Scientist: Our starting design is a nanobody against the proteic killer suppression protein from Sphingomonadaceae.

Target sequence: MDVGVSDKRIKLLLRTKPGDPVKGLQPEVGYSIRIRFGVLRAADSLKDVADAHPEYRVHRWQGSKVRWSIDVTGNTRLLFNYDLKAKEVTDMIYDDPH

Starting nanobody: EVQLVESGGGLVQAGGSLRLSCAASGSTGSSYGSRWYRQAPGKQRELVASISYSGRTKYVDSVKGRFTISRDNAENTLYLQMNSLKPEDTAVYYCWDFIGGENVGEYWGQGTQVTVSS

How does it sit?

Colleague: Mostly against helices. With each chain numbered sequentially, rather than by an antibody scheme, the binder's Tyr32, Trp96 and Phe98 cover a nonpolar patch formed by target Ile35, Gly38, Val39 and Ala42. Binder Arg35 hydrogen-bonds to the target backbone, CDR2 meets an acidic area around target Asp48, and CDR3 reaches target Tyr31 and Arg41. All structures and binding effects here are computed and would need experiments to confirm them.

Scientist: What happens with Y32V/G101Y, in CDR1 and CDR3?

Colleague: It underperforms the start badly in silico. Binder Tyr32 lay against target Ile35 and Val39, and the backbone of binder Gly101 hydrogen-bonded to target Tyr31. The variant has no reliable placement, and neither mutation can be blamed individually.

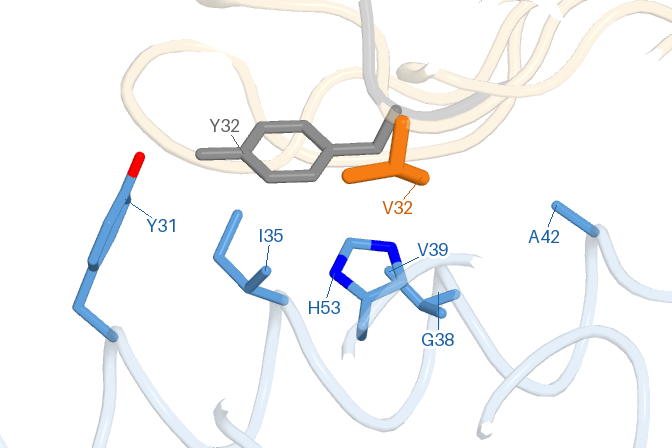
Y32V overlaid on the earlier pose near target Ile35 and Val39, with the old side chain gray, the new one orange and target residues blue. Here and below, any dashes link polar atoms that lie close in one sampled model; some don't hold up in repeat predictions, and the text doesn't count them.

Scientist: And Y32S/E106D?

Colleague: This also underperforms by a wide margin. It removes the same ring and shortens binder Glu106, which formed a salt bridge with target Arg41. Either could matter, but the new pose is too uncertain to interpret.

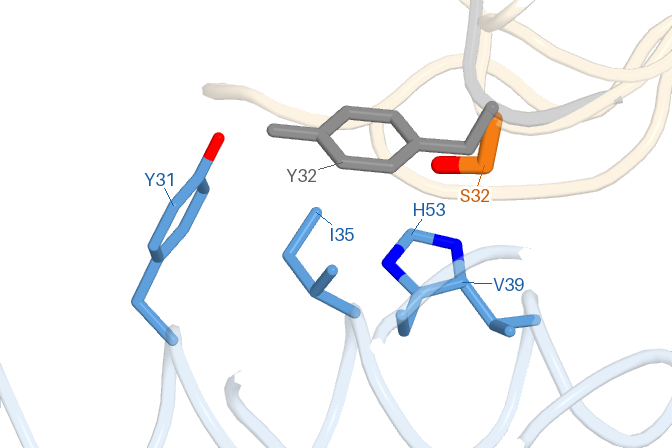
Y32S overlaid on the earlier pose near target Ile35 and Val39.

Scientist: What about V104P in CDR3?

Colleague: It underperforms the start. The valine nestled against target Pro18, Tyr31 and Arg34. Proline restricts the backbone and might distort the loop, though no dependable pose emerges to show that.

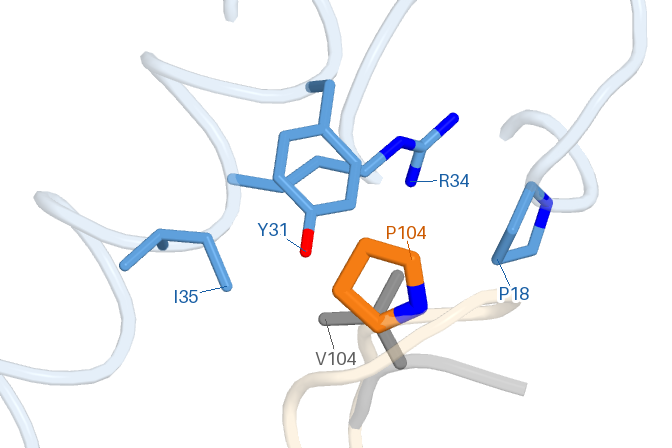
V104P beside target Pro18, Tyr31 and Arg34.

Scientist: How does S52L in CDR2 fare?

Colleague: It outperforms the start in silico and becomes the best design so far. Serine made no consistent contact, whereas leucine rests against target Asp48. The larger side chain probably fills unused space.

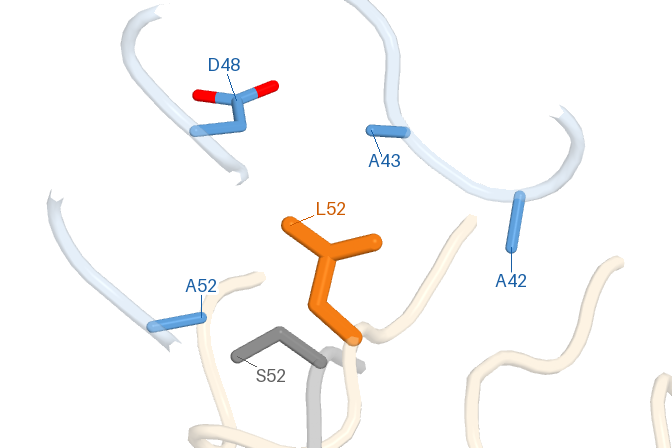
S52L near target Ala42, Ala43 and Asp48.

Scientist: Building on that, what does F98L/G101S do?

Colleague: It heavily underperforms. Binder residue 98 leaves target Ile35 for Arg41 and Ala42, while residue 101 loses its backbone hydrogen bond to target Tyr31. The pose shifts, and binder Tyr32 comes off target Val39. Either mutation might have unsettled CDR3.

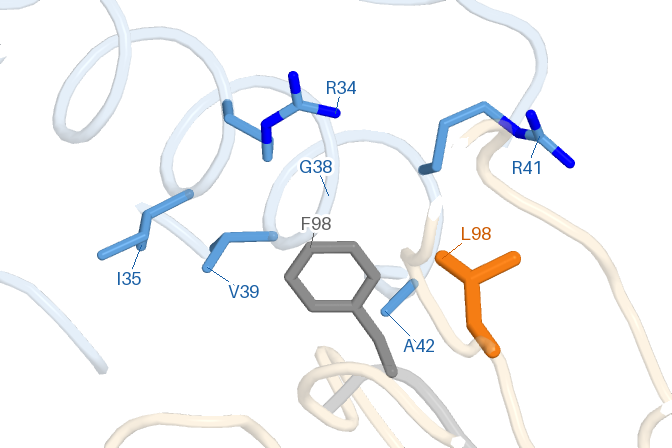
F98L among target Ile35, Gly38, Arg41 and Ala42.

Scientist: And L52Y/K58N, both in CDR2?

Colleague: The pair outperforms the best design so far, and both carry forward. Binder Tyr52 keeps the contact with target Asp48, adds Ala42 and Ala43, and hydrogen-bonds to the Val39 backbone. Binder Asn58 trades lysine's salt bridges with target Asp44 and Asp48 for a hydrogen bond to Asp44. A ring tipped with a hydroxyl seems well suited here, but this step cannot divide the credit.

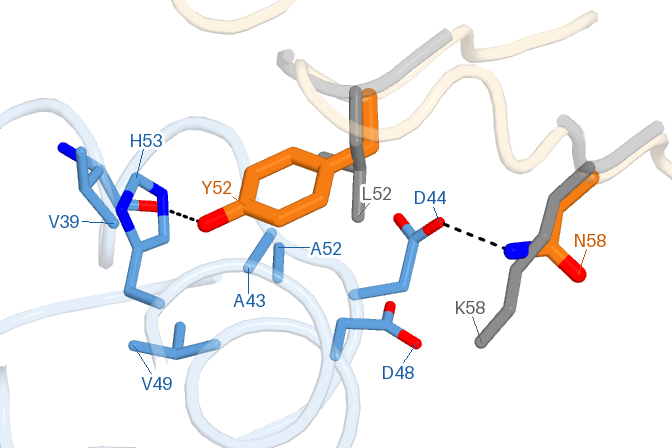
L52Y/K58N with target Val39, Ala43, Asp44 and Asp48.

Scientist: What comes of S30I in CDR1?

Colleague: In silico, it underperforms severely. The serine had no lasting target contact, and the variant cannot be placed with confidence, so contacts do not explain this.

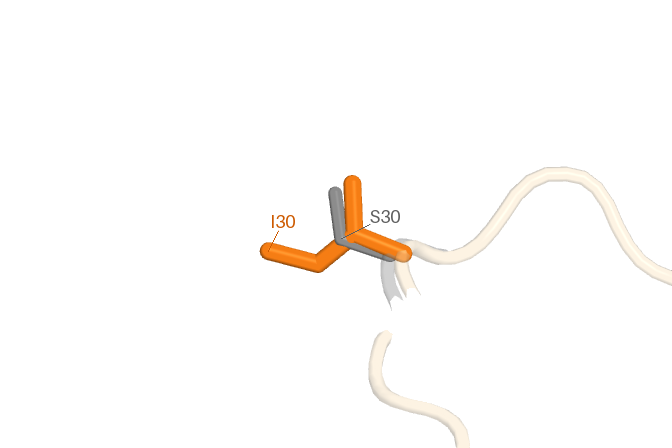
S30I overlaid on the earlier pose, with no target residue close enough to draw.

Scientist: How about Y52S/E106F?

Colleague: That combination greatly underperforms. Binder Ser52 holds none of tyrosine's contacts, and binder Phe106 lies against target Gly38 and Arg41 without the salt bridge. Both losses may contribute.

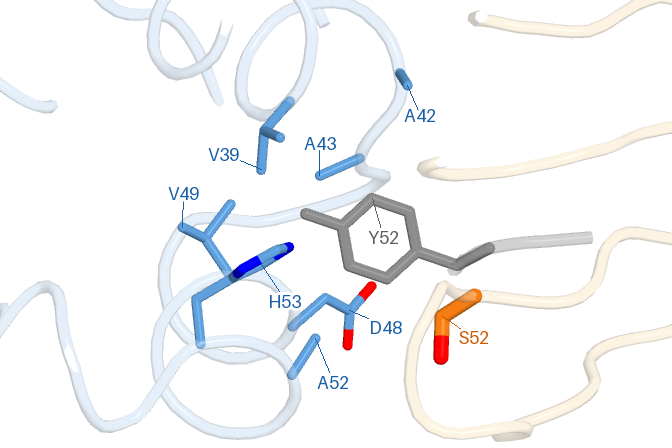
Y52S near target Val39, Ala42 and Asp48.

Scientist: What does E106D do alone?

Colleague: It underperforms the best design so far. Aspartate still forms the salt bridge with target Arg41, so the contacts offer no clear reason. Perhaps glutamate's extra length allows better geometry.

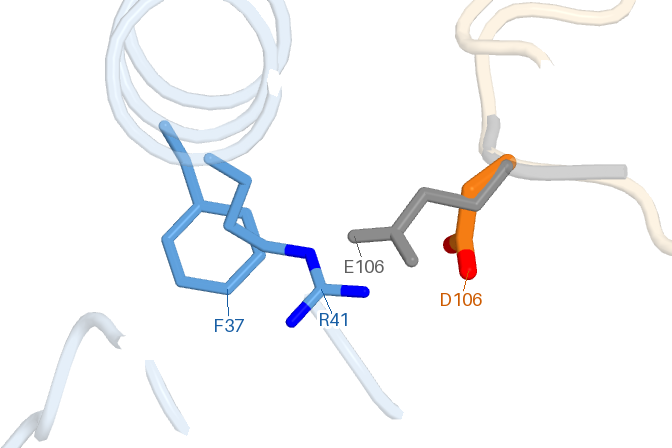
E106D beside target Phe37 and Arg41.

Scientist: And Y53N in CDR2?

Colleague: This one outperforms in silico and is kept. Tyrosine leaned on target His53, while asparagine hydrogen-bonds to it. A compact polar partner may suit that histidine better.

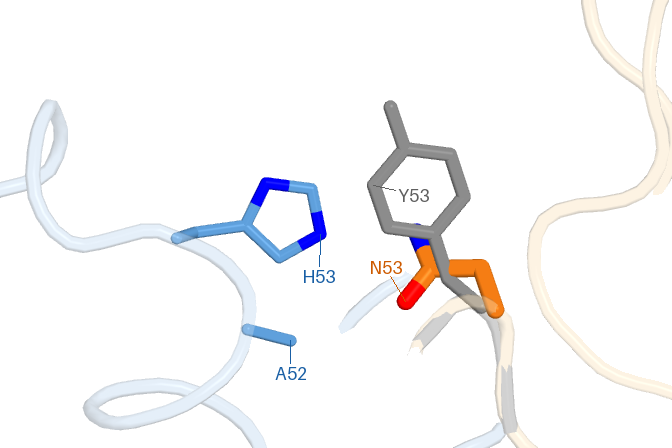
Y53N beside target Ala52 and His53.

Scientist: What is the effect of W96F in CDR3?

Colleague: The variant underperforms by a long way. Tryptophan sat against target Ala42, which phenylalanine only grazes. Binder Tyr52 also loses its hydrogen bond to target Val39 and its contact with Val49, suggesting that the larger ring helps seat other parts of the interface.

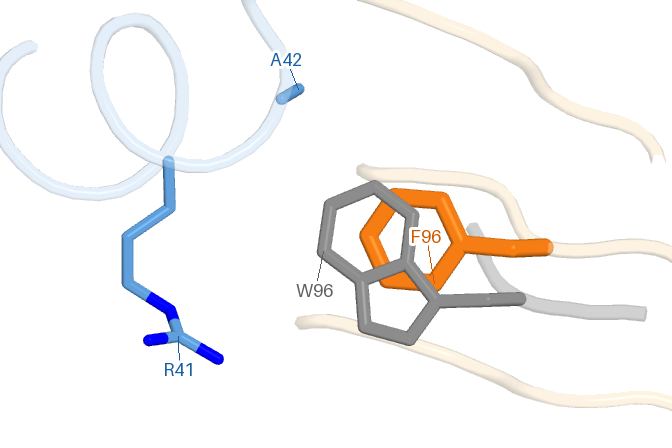
W96F next to target Arg41 and Ala42.

Scientist: How does R56H/E106R turn out?

Colleague: It underperforms sharply. Binder residue 56 gives up its salt bridge with target Asp48 and rests on Asp51 and Ala52. Binder Arg106 hydrogen-bonds to the backbone of target Met1 and Arg41, but puts a positive charge beside that arginine. The pose shifts too. Losing both charge pairings is a plausible cause.

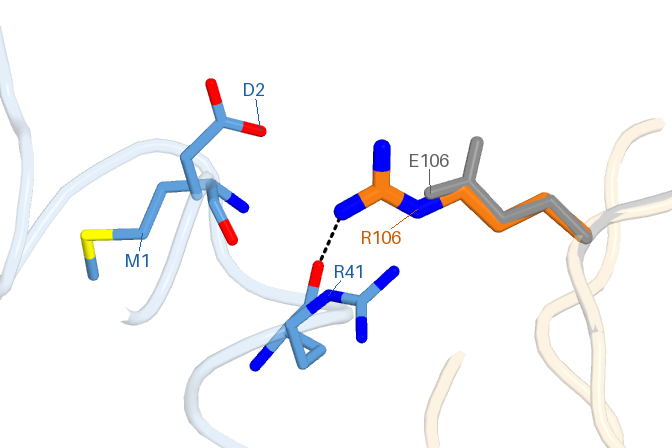
E106R near target Met1, Asp2 and Arg41, with the old binder overlaid on the new pose.

Scientist: What about Y52T/N53Y?

Colleague: Together they substantially underperform. Binder Thr52 merely brushes target Asp44 and Asp48 in place of tyrosine's broad contacts. Binder Tyr53 lies against target Ala52 and His53 without asparagine's hydrogen bond, undoing an earlier gain.

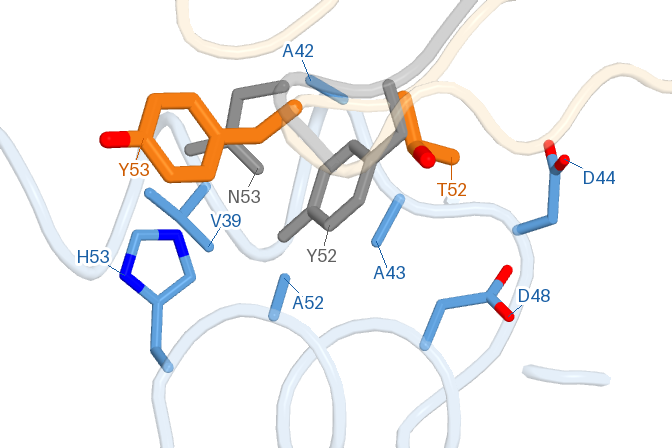
Y52T/N53Y with target Val39, Asp44, Asp48 and His53.

Scientist: And Y52S by itself?

Colleague: It underperforms drastically in silico. Tyrosine bonded to the target's Val39 backbone and fitted against Ala42, Ala43, Asp48, Val49 and Ala52, and serine replaces none of that. Binder Arg56 gains a salt bridge with target Asp51, which evidently does not compensate.

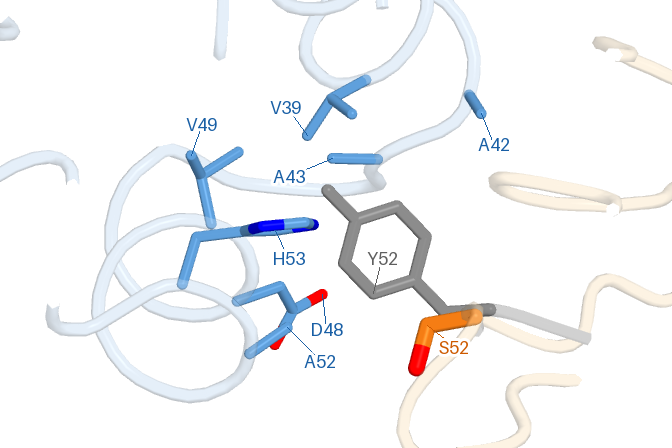
Y52S among target Val39, Ala43, Asp48 and Val49.

Scientist: How does Y52T do alone?

Colleague: Threonine likewise underperforms by a large margin. It only skims target Asp48. Serine and threonine both carry hydroxyls, yet leucine improved on serine without one, so reach and bulk appear to be what this position needs.

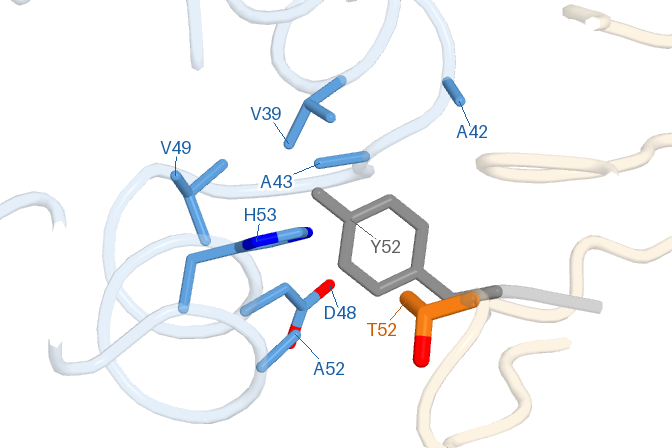
Y52T among target Val39, Ala42 and Asp48.

Scientist: What happens with F98H?

Colleague: It strongly underperforms the best design so far. Histidine stays against target Gly38 but loses Ile35, and the binder's Gly101 and Val104 both let go of target Tyr31. Leucine also lost Ile35 in the earlier double mutation, so a nonpolar ring may be what anchors this loop.

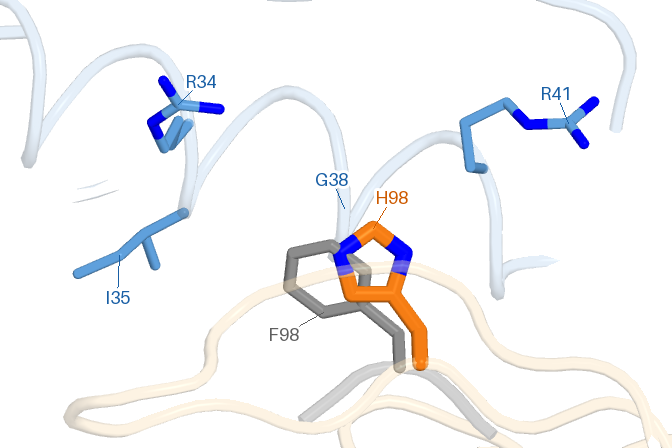
F98H beside target Arg34, Ile35 and Gly38.

Scientist: And E106Y?

Colleague: In silico, it underperforms badly. Glutamate both lay against target Arg41 and paired with its charge. Neutral tyrosine cannot form that salt bridge, a likely cause, though the variant has no trustworthy pose.

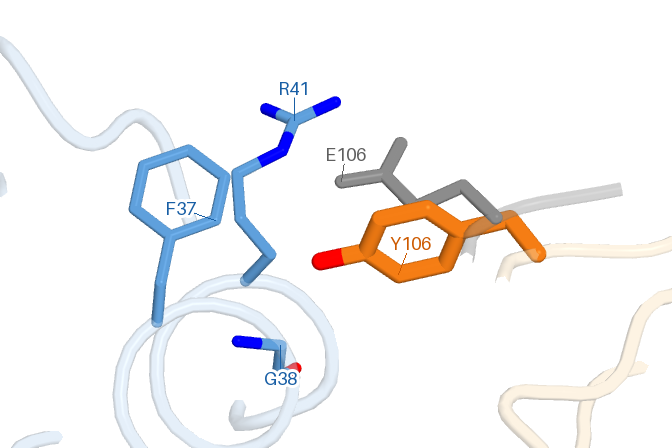
E106Y near target Phe37, Gly38 and Arg41.

Scientist: Which design is best overall?

Colleague: The one carrying S52Y/Y53N/K58N, all in CDR2. It far outperforms the start in silico, and its interface is predicted with confidence.

Final nanobody: EVQLVESGGGLVQAGGSLRLSCAASGSTGSSYGSRWYRQAPGKQRELVASIYNSGRTNYVDSVKGRFTISRDNAENTLYLQMNSLKPEDTAVYYCWDFIGGENVGEYWGQGTQVTVSS

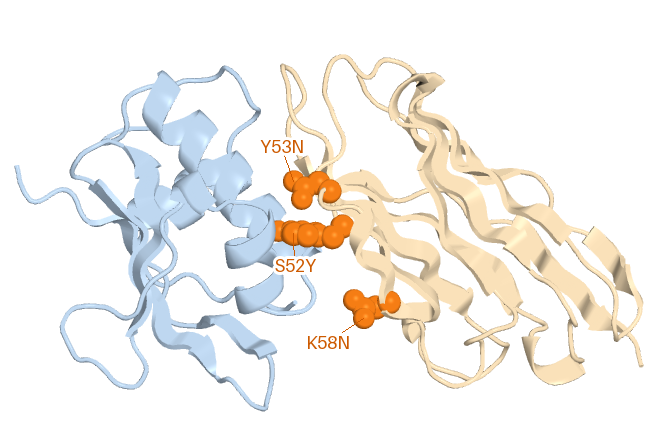
The final complex, with the target pale blue, the binder pale orange and the side chains of S52Y/Y53N/K58N as orange spheres.

Scientist: So what does this target want from a binder?

Colleague: The predictions favor large aromatic side chains over its helical face: binder Phe98 on target Ile35 and Gly38, binder Trp96 on target Ala42, and binder Tyr52 reaching the target's Val39 backbone. Polar partners surround them, with binder Asn53 for target His53 and binder Glu106 for target Arg41, where both charge and length seem to count.

The modelled interface also uses the binder's Tyr32 for packing, Arg56 for a salt bridge, and Arg35, Asn58 and Gly101 for hydrogen bonds, though no step isolates them.

The predictions argue against short side chains at binder position 52, a smaller ring at 96, a polar ring at 98, and shortening, neutralizing or reversing the acid at 106. They also disfavor proline at 104 and isoleucine at 30, so even a position without steady target contact may not be free to change.